A minibinder against a ricin B lectin domain

The surface covered by this binder, on a ricin B lectin domain-containing protein from Streptomycetaceae, consisted of β-strands and their neighbouring loops, with a mixture of nonpolar and polar groups. The 64-residue starting design lay across it with its second and third helices.

Target sequence: MIIKDGLYRVRNVAGGLLLEIAGGSNRSGAKAQLGQDDGTPAQLWKLTAVHPGGALYHFENAASGKRLDVTGASTENGTLVQQWSANAFGAQEWLLEQHVESPGTFTLTSFVSGKALEAVAPATTPGTPVRQWEDEDSPGQWWRLERQ

Starting design: QREEAEEAFYEVMEAAGFPIPRKEPSSDFMIYMLSFALARTKSSKIRRRIIRLLFALAKLEREQ

Predicted structure:
């Protein structure tokens, strides 16, 4: 199934919290984290297919206009995810794979590293860090995309 | 190797039901077509092959 380009809230399955940029910052390098739903544009993401009809997407934060980005284009487990101005380093493309048995639930994999977007366990507290980590098929690595 | 990735590309695309004419494909073209096929393929076996090749291509690009 193809996700339509548009505005989404990105909800972590483990604790039901939203992907956001810490403090609603507009700066490159500001860290991604989980937050309680507060209705702010820092929790709203513009998804745009990299190629029409494809499974790779850019995630642009509505508060800042910056993209979800793996820090330093690192390929290592535990690398924090941040926002950064659009660039061509390959750390800003995310492969969406829908779960067959749970439509609307996705694993989001960094194209540069092959690692999943993950909220650090137990992922139940606002401010929980978001990082990349090898896909372990765990709820902290599962996301619901809620079109707005 | 790039040549091995190109051969795998044609084989995977044919298996996914989207055969591609053999014409020196760019990396961006291969990534696009694999991403396109992944979005339309139901077979878990074929999807796994597509994903594996996508990340092999990503690795080749990173090592440039």
């Amino acid at each position: 199934m193809i996700i339509k380009d548009g505005l989404y809230r990105v909800r972590n399955v483990a604790g039901g919290l939203l992907l956001e940029i810490a403090g609603g910052s507009n700066r490159s390098g500001a860290k991604a984290q989980l937050g309680q739903d507060d209705g702010t544009p820092a929790q709203l993401w513009k998804l745009t297919a990299v190629h029409p009809g494809g499974a790779l997407y850019h995630f642009e934060n509505a508060a800042s206009g910056k993209r979800l980005d793996v820090t330093g284009a690192s390929t290592e487990n535990g690398t924090l995810v941040q926002q950064w101005s659009a660039n061509a380093f390959g750390a800003q493309e995310w492969l969406l794979e829908q779960h067959v048995e749970s439509p609307g639930t996705f694993t989001l994999t960094s194209f540069v590293s092959g690692k999943a977007l993950e909220a650090v366990a137990p992922a139940t507290t606002p401010g929980t860090p978001v990082r990349q980590w090898e896909d372990e098929d765990s709820p902290g690595q599962w996301w619901r995309l809620e079109r707005q | 190797q790039r040549e091995e990735a190109e051969e795998a590309f044609y084989e995977v695309m044919e298996a996914a039901g989207f055969p591609i004419p053999r014409k020196e494909p760019s990396s961006d073209f291969m990534i696009y077509m694999l991403s396109f096929a992944l979005a339309r393929t139901k077979s878990s076996k074929i999807r796994r092959r597509i994903i594996r090749l996508l990340f092999a291509l990503a690795k080749l690009e990173r090592e440039q």

All structures were predicted, and every judgement of binding was computed from their interfaces rather than measured. Each variant was built from and compared with the baseline, the best design up to that point.

The first variant combined F36L and R47K. In helix 2, Phe36 had grazed the target loop from Pro52 to Gly54, while Arg47, in helix 3, had formed a salt bridge with target Glu97. Checked in silico, the pair looked like a severe downgrade. The binder could no longer be placed reliably, so there were no contacts to show which substitution was responsible.

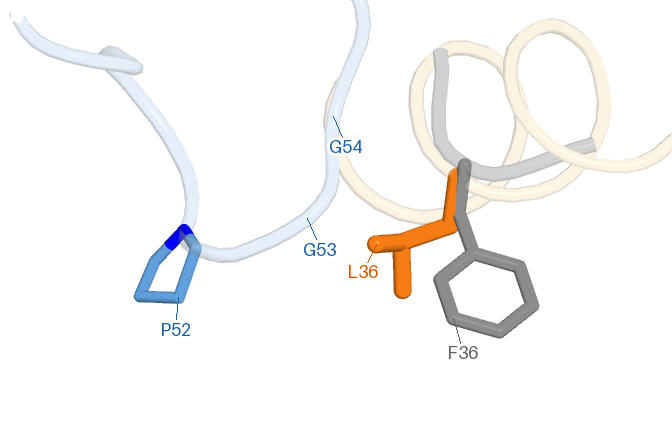
F36L beside target Pro52, Gly53 and Gly54, with the old side chain in gray, the new one in orange and target residues in blue. Each close-up shows one of several predicted models, with close polar atoms joined by dashes; the description keeps to bonds found in a majority of the models.

The binder was next changed by L38Y, at a helix 2 leucine that had rested against target Ala55 and Leu95. What followed for predicted binding was impairment. The tyrosine kept both neighbours and reached target Glu97, but binder Arg47 lost its salt bridge to that glutamate, and binder Phe55 left target Leu95. The larger ring probably crowded these interactions.

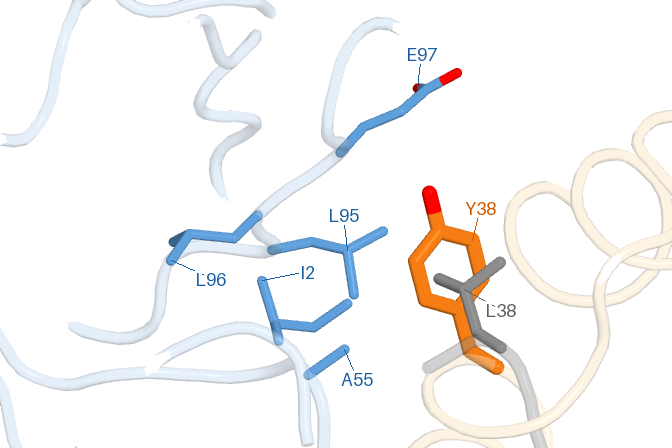
L38Y with target Ala55, Leu95 and Glu97.

S35D and L54V were made together. Ser35, in helix 2, had hydrogen-bonded to the backbone of target Ala55 and Leu56, and Leu54, in helix 3, had lain against target Leu95 and Phe111. In modelled binding, the advantage went heavily to the baseline. No credible complex emerged. A carboxylate may be costly to bury where a hydroxyl met the backbone, although the shorter valine could also have contributed.

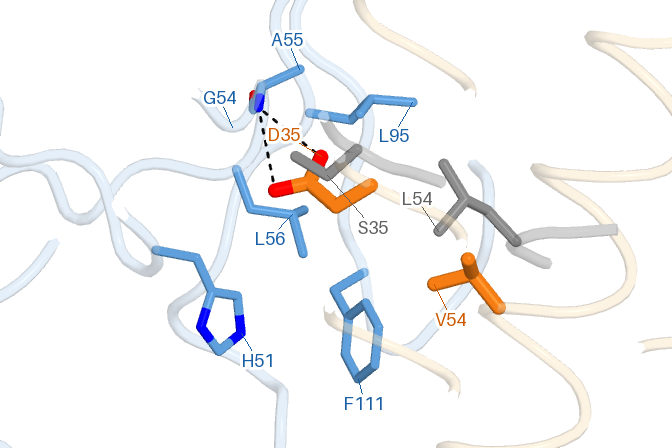
S35D and L54V with target Ala55, Leu56, Leu95 and Phe111.

Another variant paired D28N with R62Y. Asp28, in helix 2, had brushed target His51, while Arg62, near the end of helix 3, had touched target Thr75 and hydrogen-bonded to the backbone of target Val112. By computation, the exchange looked about even, and it was not kept. Asn28 gained a hydrogen bond to His51, and Tyr62 settled against target Phe89, Gly90, Phe111 and Val112. These gains may have offset the lost arginine contacts.

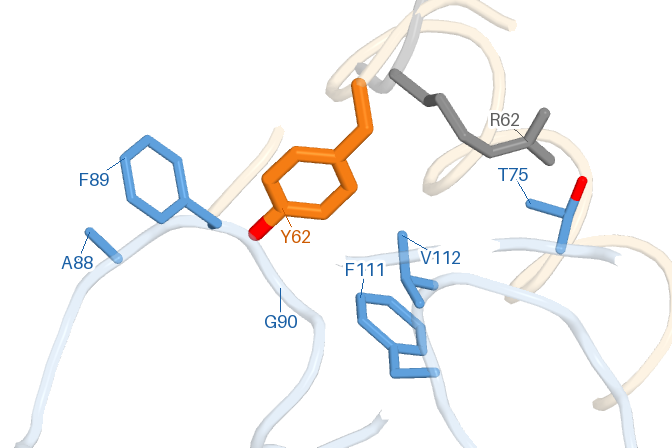
R62Y among target Thr75, Phe89, Gly90, Phe111 and Val112.

Y32A and M33G trimmed adjacent side chains in helix 2. Tyr32 had leaned on target His51 and Pro52, whereas Met33 had made no consistent contact. Predicted binding was enhanced, and this variant became the baseline. Ala32 retained only His51, and Gly33 still had no regular partner. Less bulk may have let the helix sit more comfortably against the loop, but neither substitution was tested alone.

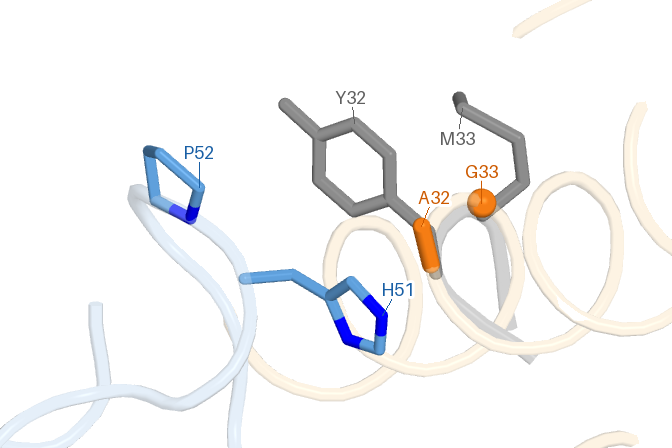
Y32A and M33G near target His51 and Pro52.

I51K replaced a helix 3 isoleucine that had lain against target Glu97. Compared with the baseline, the variant had the advantage in predicted binding and was carried forward. Lys51 preserved the packing and added a salt bridge to Glu97. Lysine probably suited this position because its methylene chain could stand in for isoleucine while its amino group complemented the negative charge.

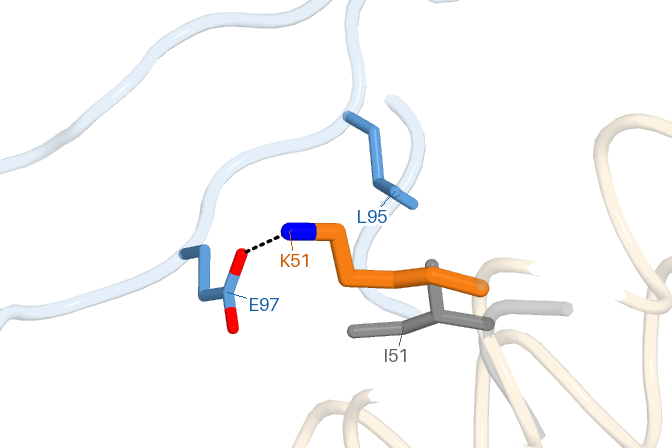
I51K with target Leu95 and Glu97.

A32N and S35Y altered the face of helix 2, where Ala32 had touched target His51 and Ser35 had bonded to the backbone of target Ala55 and Leu56. Assessed in silico, this looked like a major step down. The complex could not be modelled with confidence. An aromatic ring was probably too large for so close an approach, though the asparagine's effect could not be separated.

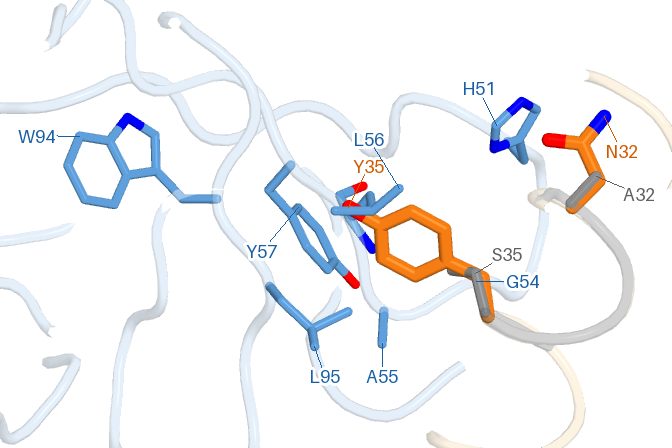
S35Y and A32N, with the variant laid onto the earlier design's pose, near target His51, Ala55 and Leu56.

Helix 3 was then changed by A58G and E61K. Ala58 had packed against target Phe111, which Glu61 had only skimmed. The predicted consequence was better binding, and both substitutions entered the baseline. Gly58 scarcely reached Phe111, and Lys61 found no lasting partner. Binder Asp28, Leu54 and Arg62 also lost their respective contacts with target His51, Leu95 and Thr75. The contacts therefore did not explain the gain.

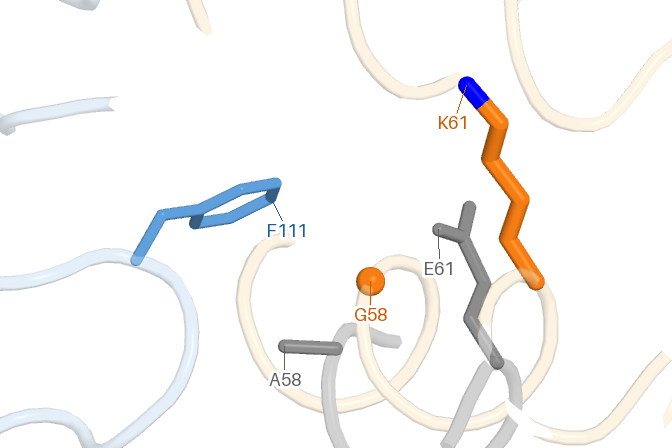
A58G and E61K beside target Phe111.

F55Y added a hydroxyl to the helix 3 ring that had nestled among target Leu95, Thr109, Phe111 and Gly114. In computed binding, the baseline held a wide advantage. Tyr55 kept Phe111 and Gly114 but lost Leu95 and Thr109, and renewed packing by binder Ser35 and Leu54 did not compensate. The site apparently could not accept a polar tip without displacing the ring.

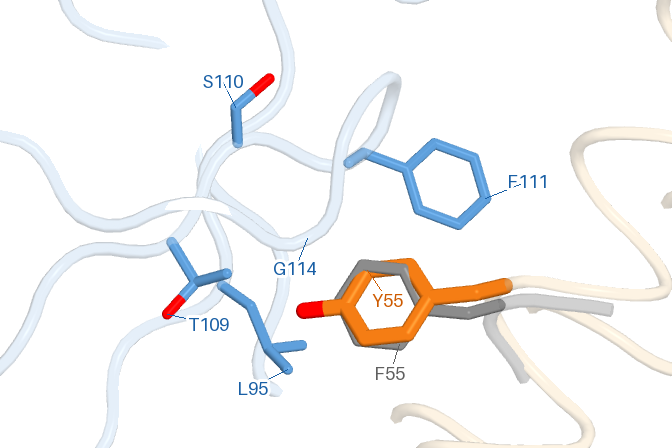
F55Y among target Leu95, Thr109, Phe111 and Gly114.

F55W enlarged the same ring, while R47T removed the arginine paired with target Glu97. Evaluated computationally, the variant appeared to be a far poorer binder. Thr47 hardly reached the glutamate, and Trp55 lay against target Val112, Ser113 and Gly114, having left Leu95, Thr109 and Phe111. Both the broken salt bridge and an oversized ring were plausible causes.

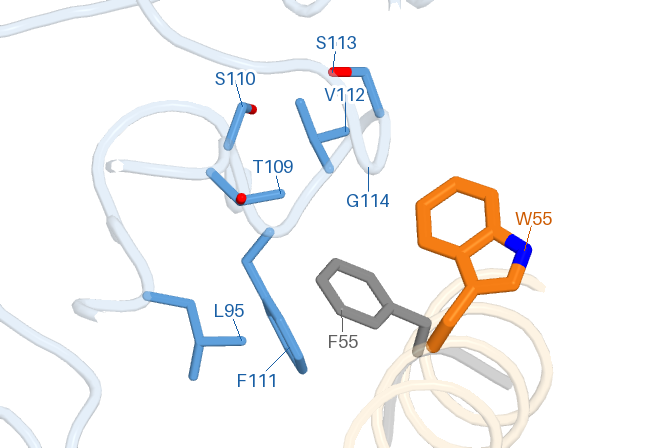
F55W with target Leu95 and the stretch from Thr109 to Gly114.

K51R exchanged one positive residue for another where Lys51 had touched target Leu95 and formed a salt bridge with target Glu97. A large impairment of predicted binding followed. Arg51 kept those interactions, and a few contacts appeared elsewhere, but binder Phe55 lost Leu95. The broader guanidinium group may have disturbed the neighbouring ring, although the contacts accounted poorly for so large a loss.

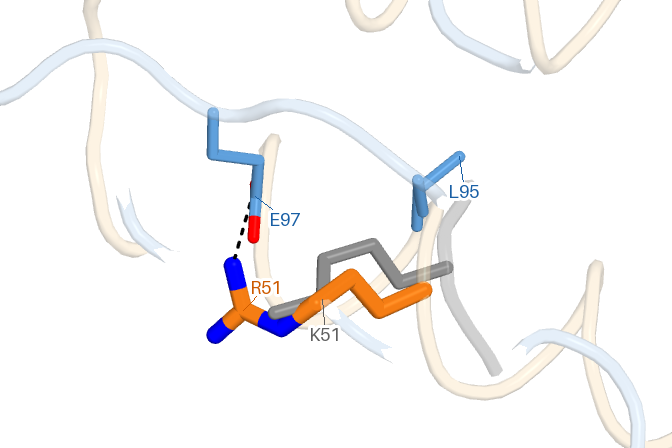
K51R beside target Leu95 and Glu97.

I31A and R62A shortened a side chain on each contacting helix. Ile31 had rested on target Phe111, and Arg62 had both touched target Val112 and bonded to its backbone. The predicted advantage lay with the baseline. Each alanine still met its partner, but the hydrogen bond to Val112 was gone, as was the packing of binder Arg40 on target Gly53. Contacts gained elsewhere apparently fell short of replacing them.

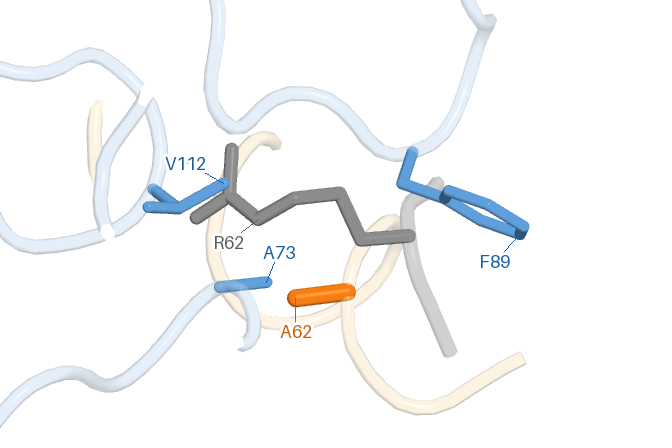
R62A, with the old binder laid onto the new pose, near target Ala73, Phe89 and Val112.

S35R and K51A replaced the serine at the backbone of target Ala55 and Leu56 and the lysine at target Leu95 and Glu97. In silico, this looked like a steep decline. No dependable binding geometry was found. Crowding by the arginine and loss of the lysine's salt bridge could each have played a part.

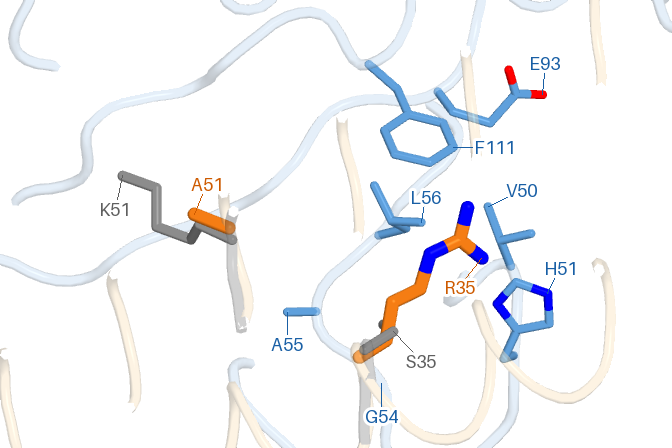
S35R and K51A, with the variant laid onto the earlier design's pose, near target Ala55, Leu56, Glu93 and Phe111.

Y10F changed helix 1, at a tyrosine with no persistent target contact. There was essentially no net effect on predicted binding, and the baseline stood. Phe10 likewise did not engage the target, suggesting that the hydroxyl mattered little to recognition.

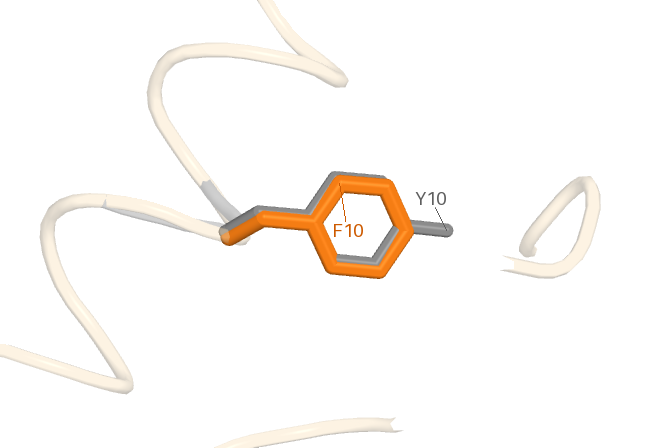
Y10F, with no target residue close enough to be drawn.

S35E altered only the serine bonded to the backbone of target Ala55 and Leu56. In modelled binding, the baseline was far ahead. As with aspartate, tyrosine and arginine at this position, the binder's placement became uncertain, and here no second substitution shared the blame. Since acidic, basic and aromatic replacements fared alike, size and hydrogen-bond geometry probably mattered more than charge.

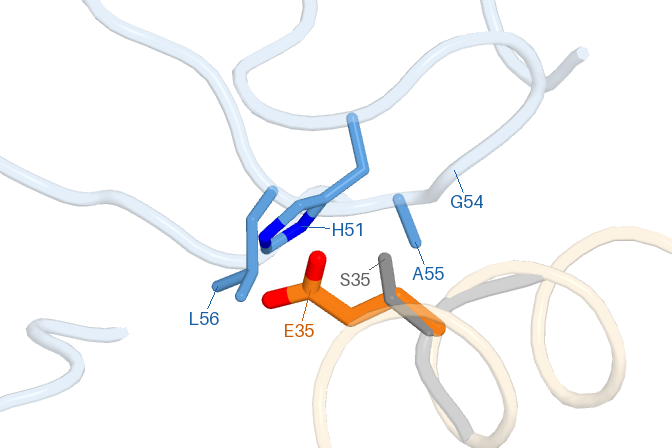
S35E, with the variant laid onto the earlier design's pose, near target His51, Gly54, Ala55 and Leu56.

R62A was also made alone, removing the side chain that had lain against target Val112 and bonded to its backbone. Checked by computation, it looked like a downgrade. Ala62 made only glancing contact with target Phe89 and Val112. This position seemed to need a side chain long enough to engage the loops, as both arginine and tyrosine had done.

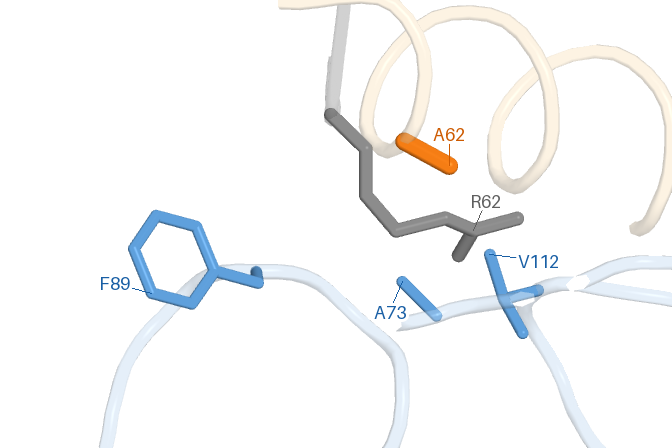
R62A beside target Ala73, Phe89 and Val112, with the old binder laid onto the new pose.

The best design overall carried Y32A, M33G, I51K, A58G and E61K. It was predicted to bind far better than the starting design, through a confidently modelled interface.

Final design: QREEAEEAFYEVMEAAGFPIPRKEPSSDFMIAGLSFALARTKSSKIRRRIKRLLFALGKLKREQ

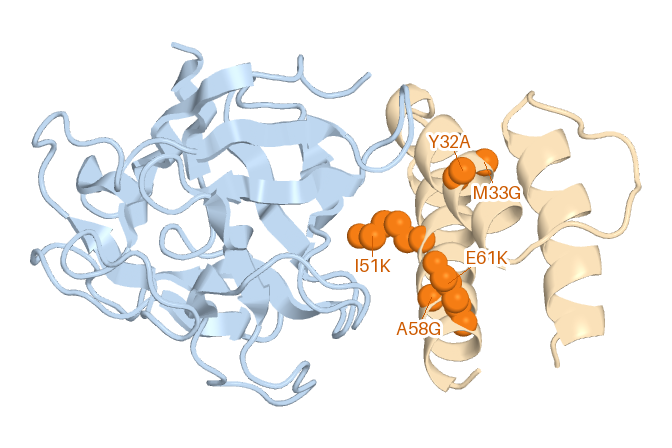
The whole final complex, with the target in pale blue, the binder in pale orange and side chains that differ from the start as orange spheres.

The predictions favoured a binder with a small hydrogen-bonding residue, Ser35, against the backbone of target Ala55 and Leu56, and an unsubstituted ring, Phe55, among target Leu95, Thr109, Phe111 and Gly114. Nonpolar Ile31, Leu38 and Leu54 of the binder surrounded that patch. Positive charge was favoured opposite target Glu97, supplied by binder Arg47 and specifically lysine at position 51, as was a long side chain at position 62 reaching target Val112. Small residues at binder positions 32, 33 and 58 and lysine at 61 were supported only as parts of paired substitutions. The changes to avoid, by the same predictions, were larger residues at 35, tyrosine at 38, tyrosine and probably tryptophan at 55, arginine at 51 and alanine at 62.